# Fitting a helical minibinder to a glycosyltransferase loop

A surface loop that mixes oily side chains with charged ones poses an awkward chemical problem. Covering the oily parts is favorable, but any polar group buried along the way loses its water and needs a new partner. Here a 72-residue minibinder faces such a loop, and the helices beside it, on a glycosyltransferase.

Target sequence: MGLLSKKDTSDDNEMASDFHFPTSKKALIIFTRNPELGKVKTRLAKTVGDESALKIYKFLLKHTVELTKNLNVDKYVFYSENIHREDIWDADTFRKKLQSEGDLGEKMKNAFSEIFGMGYEKAIIIGSDMFDLNKNDLEVAFDSLQTNQFTIGPATDGGYYLLGMKELNSEIFQNKEWGTSSVLETTLKDLKDEKYVLLEERNDIDYFEDIKNVDEFQQFLPPYLDNNKKNDLRR

Starting binder: MFDYRELLKNPALRDLYQREAIAAAKRALRRRARRGADAPFTPREREAFLKAYDFLLFSGMSPDEIERRLRQ

The predicted pose of the binder on its target:
């Protein structure tokens, strides 16, 4: 009974770092955060509450698992705090790692550096909280690296939802105001002499406005935000 | 169809994957030992240990060297 304590969690983290061979020259990097009440989707939570925000985040995690699990690449999940072997990221499908210390740019740079150090020729990084993404989008992104050094999926908020490359470029991870609308523009400026492609722009989930008219999210909303009785169908 | 024999021709990558395999085998042994001196491997521990050990043999490490590395 009491053995489900702190030590059981530590043992799961330890075993989740099992040895894996490369089975592809391509690697997908997925950044994720452990789903904890009050610690996920905090901007969204200001409107929908911490419980709804957690449910929405778990739904997005499940969506990301489903769109990536059958992709014919090696898949690496980088956790923000702790590795968990017994979670939604099946350890037989997803290779589990920890994000490094530092800001988001340093974390992404170090993840790409580690992946290329393992002998991969193409690497793509995504988050785990994107609804407007599917398996074909990732296949197109990897295919675009046949003829481009970089591939970038622009987000509507001025960042990117996807970044891929064939060789580490550290400059694009430096001098960025992460979480602002300037990220894409300054990244492209750093790549002005490189061959890159921009993929279709996609919307990410940060605010209630991003989900208020999306049917799949209505089941998670608190009663005071019930979307069943829309007065204005134009919207 | 991915042929990692080409990968292992790179000494730095071979050394990297050998160290990773040793670490994984050690983790399986440590987890078993925590459950008791006579505890058998769980199916997951056994799979992890054998996968790592088989790779070490495939990569050219002798059984004696593998055993030595696992004791460290």

Every structure and binding effect described here is computed rather than measured. Each mutant is compared with the reference, the best design so far, which at first is the starting binder. Residues belong to the binder unless labeled as the target's.

## The central helix and the charged rim

The first replacement is Tyr17→Val, in the binder's second, central helix. The tyrosine lies against target Phe19, Pro22 and Met118 and hydrogen-bonds to that methionine's backbone. The mutant is predicted to bind far more weakly than the reference, and no reliable bound arrangement emerges. Valine probably lacks the reach to span these residues, and its side chain cannot hydrogen-bond.

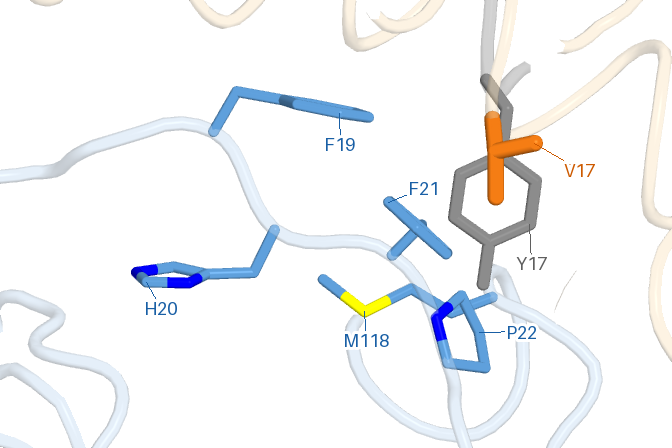
Tyr17→Val, with the old side chain gray, the new one orange, and target residues, including Phe19, Pro22 and Met118, blue. The close-ups each come from a single predicted structure, whose polar contacts are dashed; the text follows the consensus of the predictions, so the two can differ.

Arg44→Lys alters a third-helix residue that forms a salt bridge with target Glu86 while touching the like-charged target Arg85. Swapped into the reference, it makes little difference to modelled binding. Lysine keeps the positive neighbor and loses the bridge, which suggests that the bridge is worth little.

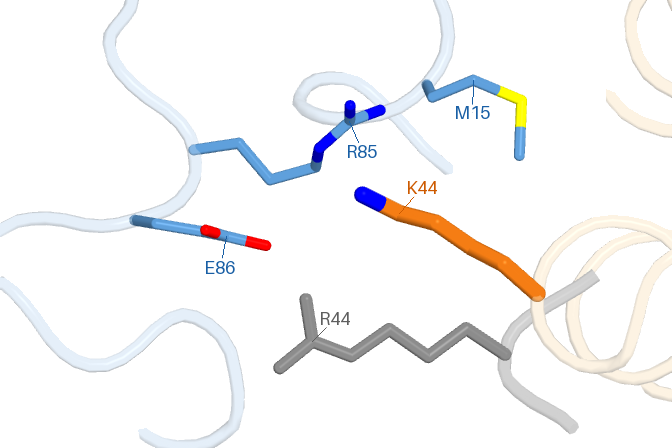
Arg44→Lys beside target Met15, Arg85 and Glu86.

Next door, Glu45→Leu replaces a side chain with no lasting target contact. The binder is expected to hold on about as tightly as before. Leucine reaches target Met15, and Arg31 gains a salt bridge to target Asp11, but these additions may be too exposed to matter.

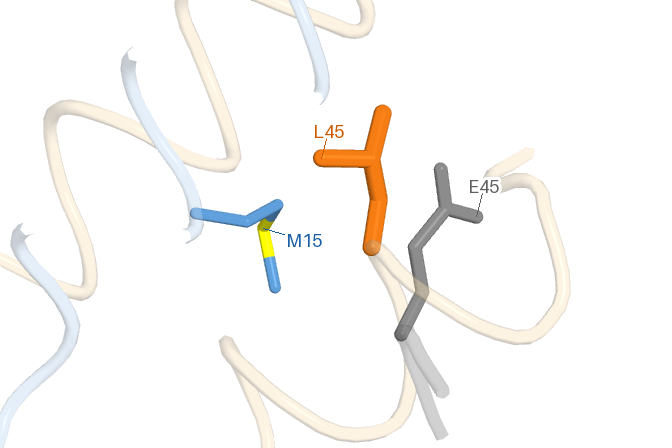
Glu45→Leu with target Met15.

Glu20→Arg reverses the charge of a central-helix residue resting against target Phe19. The predicted result is a loss of binding. The mutant cannot be placed on the target with confidence, so its contacts offer no explanation.

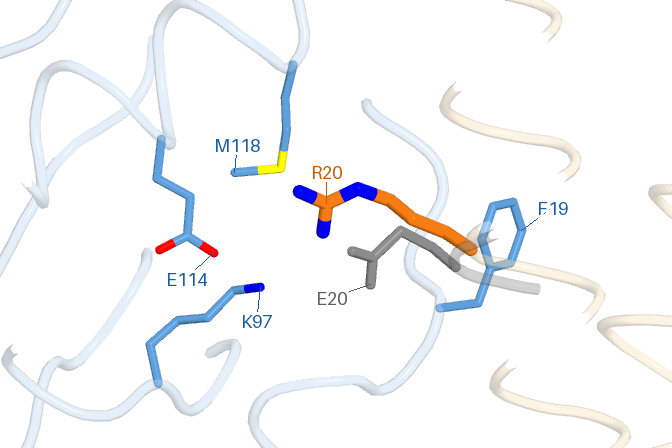
Glu20→Arg with target Phe19, Lys97, Glu114 and Met118.

Ala21→Glu puts an acid where a methyl group meets target Phe19. With this replacement, computed binding is far poorer, and no dependable pose is found. A larger, charged group probably has neither room nor enough water beside that ring.

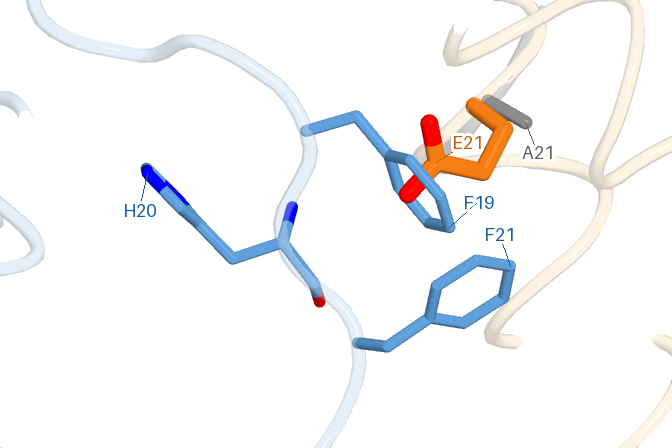
Ala21→Glu, laid onto the earlier design's pose, near target Phe19, His20 and Phe21.

## Around the target's two phenylalanines and out to its acidic helix

Tyr4→Pro changes a first-helix residue that only grazes target Phe21 and Pro22. This mutant is predicted to bind far more strongly, and it becomes the reference. Pro4, Leu7 and Tyr17 all now settle against target Phe21, and Arg31 pairs with target Asp11, while Leu16 leaves target Met118. Proline is compact and often suits the start of a helix, so it may let its neighbors close around the target's ring.

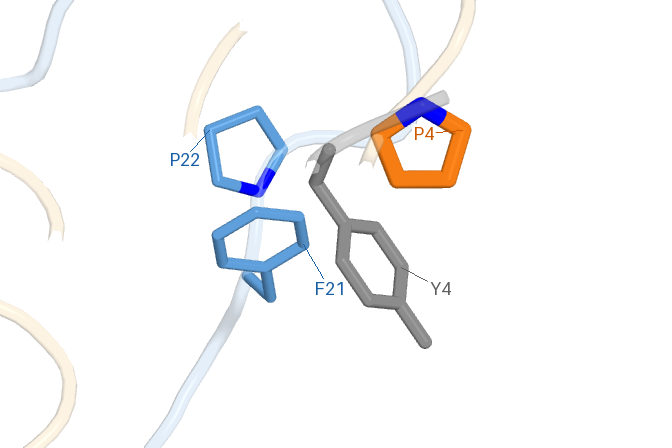
Tyr4→Pro beside target Phe21 and Pro22.

With Pro4 carried forward, Ala52→Phe enlarges a third-helix residue that just brushes target Phe19. The change severely impairs modelled binding. The new ring does contact target Phe19, but Arg27 loses its hold on target Ser17, and Arg34 replaces Arg31 as the partner of target Asp11. The extra bulk plausibly pushes the two surfaces out of register.

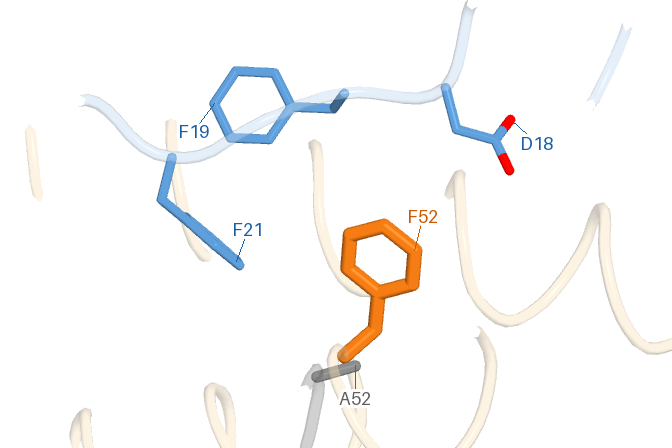
Ala52→Phe near target Asp18, Phe19 and Phe21.

Arg31→Glu reverses a central-helix charge that pairs with target Asp11 and Glu14. The binder is expected to hold the target about as tightly. Both salt bridges disappear, and the glutamate rests against target Met15. Ion pairs open to water often contribute little, which may be the case here.

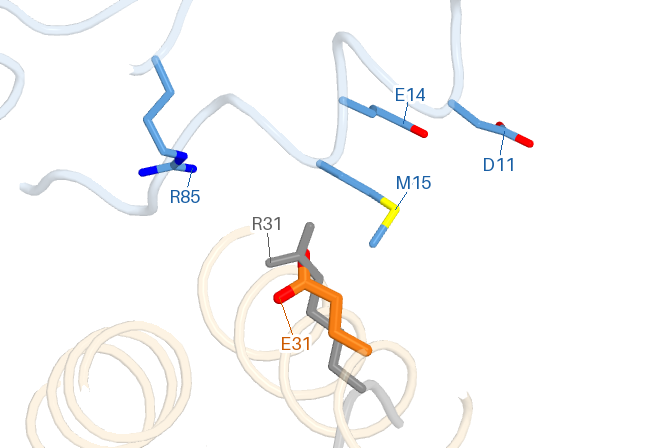
Arg31→Glu with target Asp11, Glu14, Met15 and Arg85.

Leu7→Phe puts an aromatic ring in the first helix, where leucine touches target Phe21, Pro22 and Gly119. The prediction is a gain in binding, so the reference now carries both Pro4 and Phe7. Phenylalanine keeps the same partners, and Phe2 also reaches target Phe21, although Arg31 lets go of target Asp11. The broader side chain probably fills this nonpolar space more completely.

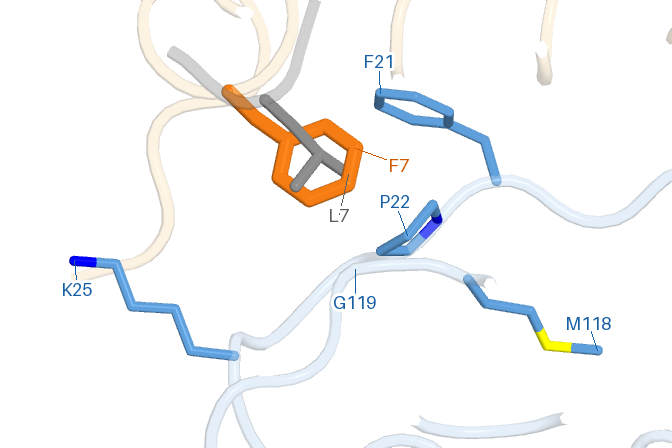
Leu7→Phe among target Phe21, Pro22, Lys25, Met118 and Gly119.

## Along the target's exposed backbone

Tyr17→Val returns on this new background, where the tyrosine touches target Phe19, Phe21, Pro22 and Met118 and retains its backbone hydrogen bond. Binding is again predicted to be far poorer, with no trustworthy placement of the binder. The revised first helix apparently cannot compensate for the missing tyrosine.

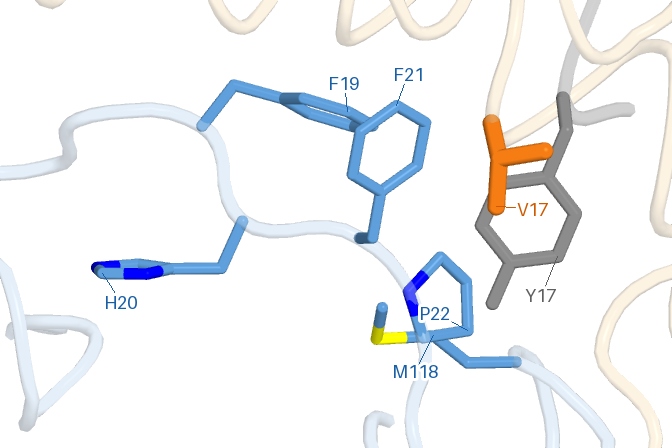
Tyr17→Val with target Phe19, His20, Phe21, Pro22 and Met118.

Lys51→Gln changes a third-helix residue that hydrogen-bonds to target His20 and the backbone of target Phe19. The mutant is expected to show much weaker binding than the reference. Glutamine makes neither bond and only skims target Phe19; elsewhere, Phe2 leaves target Phe21 and Phe7 meets target Lys25. The shorter, neutral amide seems unable to stand in for lysine's charged tip.

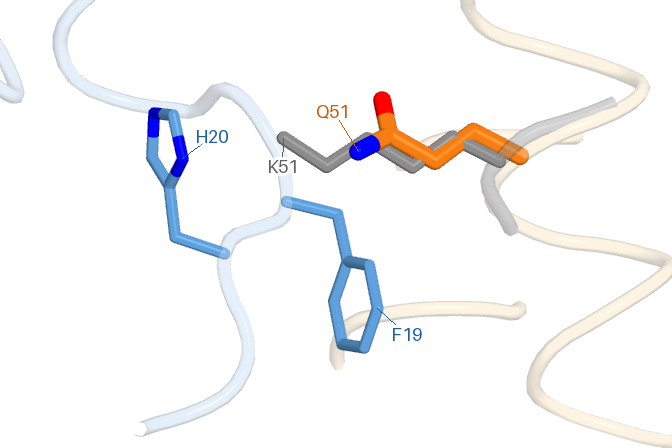
Lys51→Gln beside target Phe19 and His20.

Arg27→Lys keeps the charge of a central-helix residue that touches target Ser17 and hydrogen-bonds to its backbone. In the reference, this swap weakens predicted binding. Lysine bonds to the backbone of target Glu14 instead, and Arg31 gains contacts with target Asp11 and Met15. Arginine's length and flat, branched end therefore appear to matter beyond its charge.

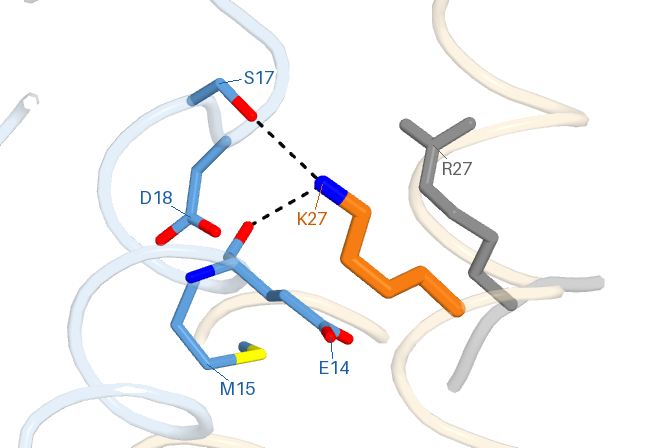
Arg27→Lys near target Glu14, Met15, Ser17 and Asp18.

## The patch around target Met118 and Gly119

Leu13→Val shortens a side chain early in the central helix that lies against target Gly119. This leaves the modelled binder holding on far less tightly. Valine touches target Met118 and Gly119, but Phe2 and Phe7 both lose target Phe21, with Phe7 now meeting target Lys25, Met118 and Tyr120. Lys51 also loses its backbone bond. The shorter residue may shift how the whole binder sits.

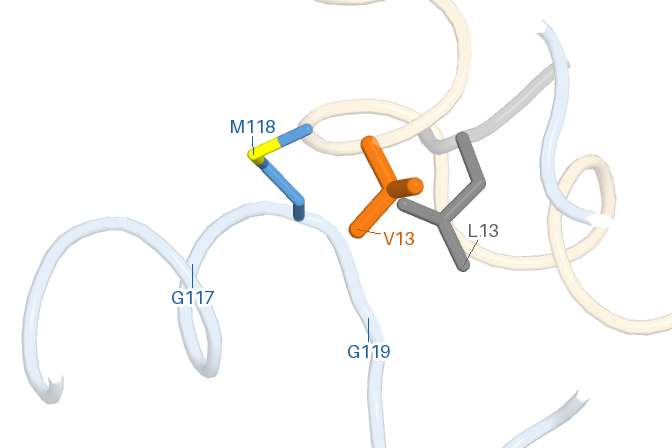
Leu13→Val beside target Gly117, Met118 and Gly119.

Phe7→Tyr adds a hydroxyl to the ring that contacts target Phe21, Pro22 and Gly119. The computed outcome is a loss of binding. Tyrosine keeps those partners and hydrogen-bonds to the backbone of target Ser24, while Pro4 and Phe58 gain contacts too. However, Phe2 comes away from target Phe21 and Pro22, so accommodating the hydroxyl may cost more than its bond repays.

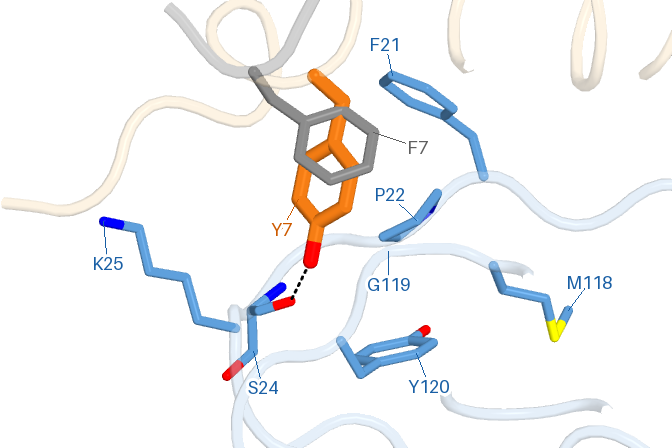
Phe7→Tyr with target residues including Phe21, Pro22, Ser24 and Gly119.

Leu13→Phe offers a larger side chain where leucine meets target Gly119. With it, binding is expected to be comparable to the reference. The ring keeps the glycine contact, and Phe2 loses only target Lys25. Taken with the valine result, this suggests that the position accepts extra bulk more readily than shortening or branching close to the backbone.

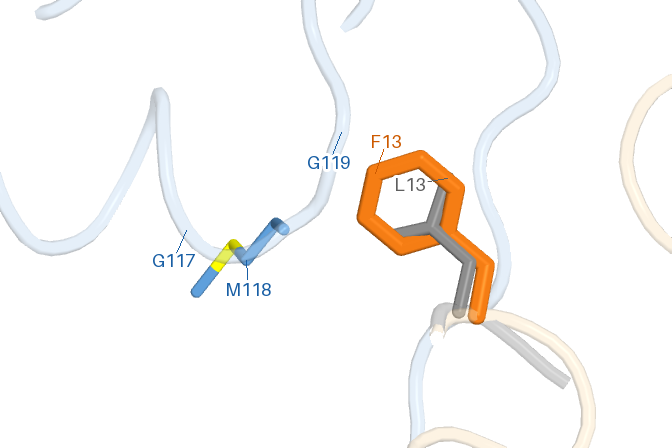
Leu13→Phe beside target Gly117, Met118 and Gly119.

Tyr17→Asp substitutes a small acid for the ring spanning target Phe19, Phe21, Pro22 and Met118. The mutant is predicted to bind far more weakly, and its position on the target is uncertain. Like valine, aspartate probably leaves a gap, and it also brings a charge into oily surroundings.

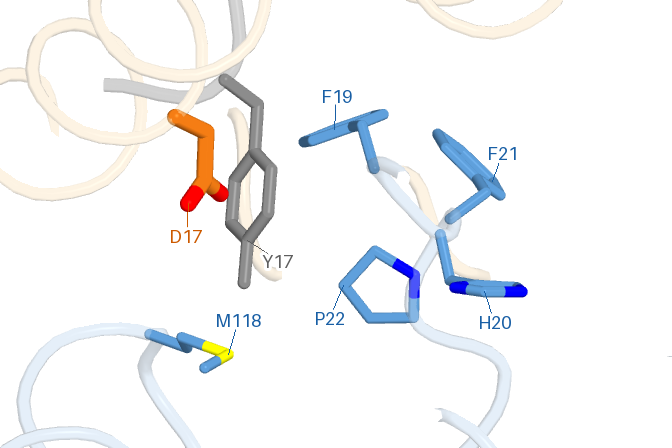
Tyr17→Asp with target Phe19, His20, Phe21, Pro22 and Met118.

## Charged side chains near target Arg85 and Phe19

Arg44→Gly removes a side chain that, in the current reference, sits against the like-charged target Arg85. The change leaves computed binding essentially unaltered. Glycine makes no persistent target contact, supporting the inference from lysine that this position contributes little.

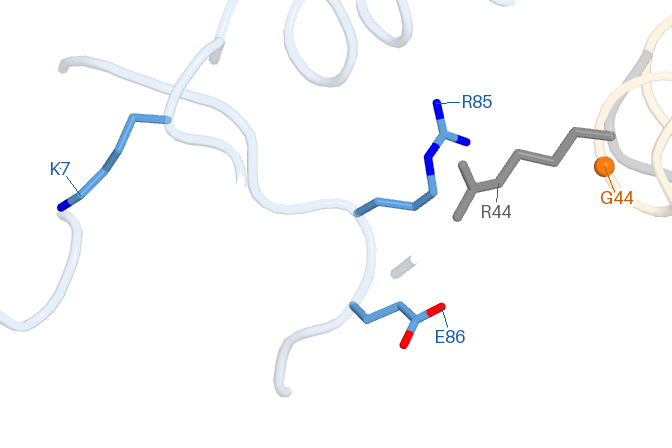
Arg44→Gly with target Lys7, Arg85 and Glu86.

Glu20→Lys places a different positive side chain where glutamate touches target Phe19. The binder is predicted to hold on about as tightly, and lysine preserves the contact, probably through its hydrocarbon stem. Charge reversal alone thus cannot explain the earlier arginine result; arginine's bulkier tip may be the difficulty.

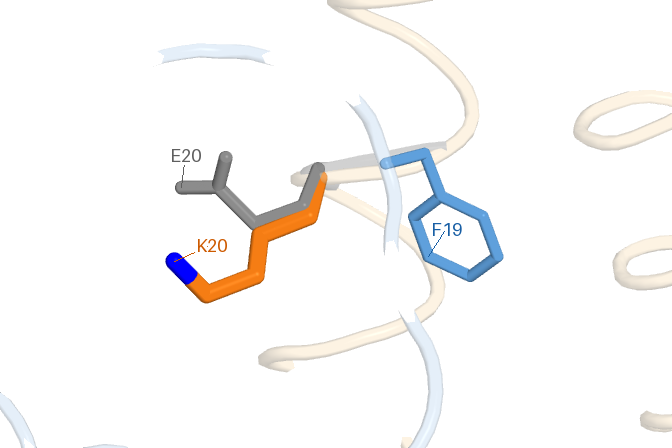
Glu20→Lys against target Phe19.

## The interface as a whole

The best design in the series combines Tyr4→Pro and Leu7→Phe. It is predicted to bind far better than the starting binder, with a confidently modelled interface.

Final binder: MFDPREFLKNPALRDLYQREAIAAAKRALRRRARRGADAPFTPREREAFLKAYDFLLFSGMSPDEIERRLRQ

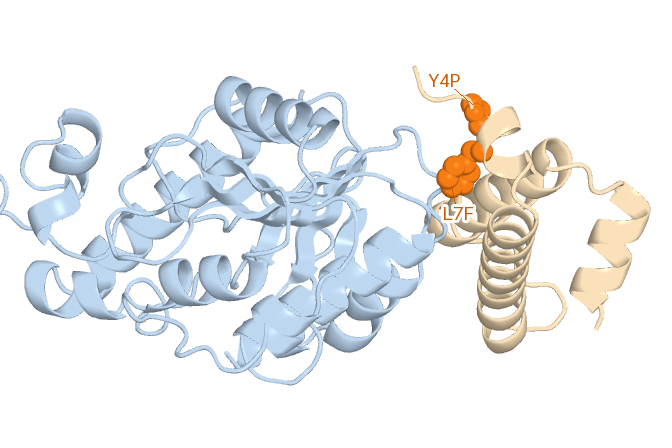
The final complex, with the target pale blue, the binder pale orange, and the changed side chains, Pro4 and Phe7, as orange spheres.

The predictions favor a close nonpolar fit around target Phe19, Phe21 and Pro22, extending to target Met118 and Gly119. On the binder, that means proline at position 4, phenylalanine rather than leucine or tyrosine at 7, and a large hydrophobic residue such as leucine or phenylalanine at 13. Tyr17 supplies both a ring and a hydrogen bond. Phe2 and Phe55 also line this surface, though neither is varied here.

Among polar residues, the predictions favor keeping Arg27 and Lys51, whose long side chains reach the target's backbone. Positions 31, 44 and 45 tolerate the replacements tried, even when salt bridges are lost. The changes to avoid are small side chains at 17, valine at 13, arginine at 20, and crowding target Phe19 with an acid at 21 or a ring at 52, two places where alanine gives much better predicted binding.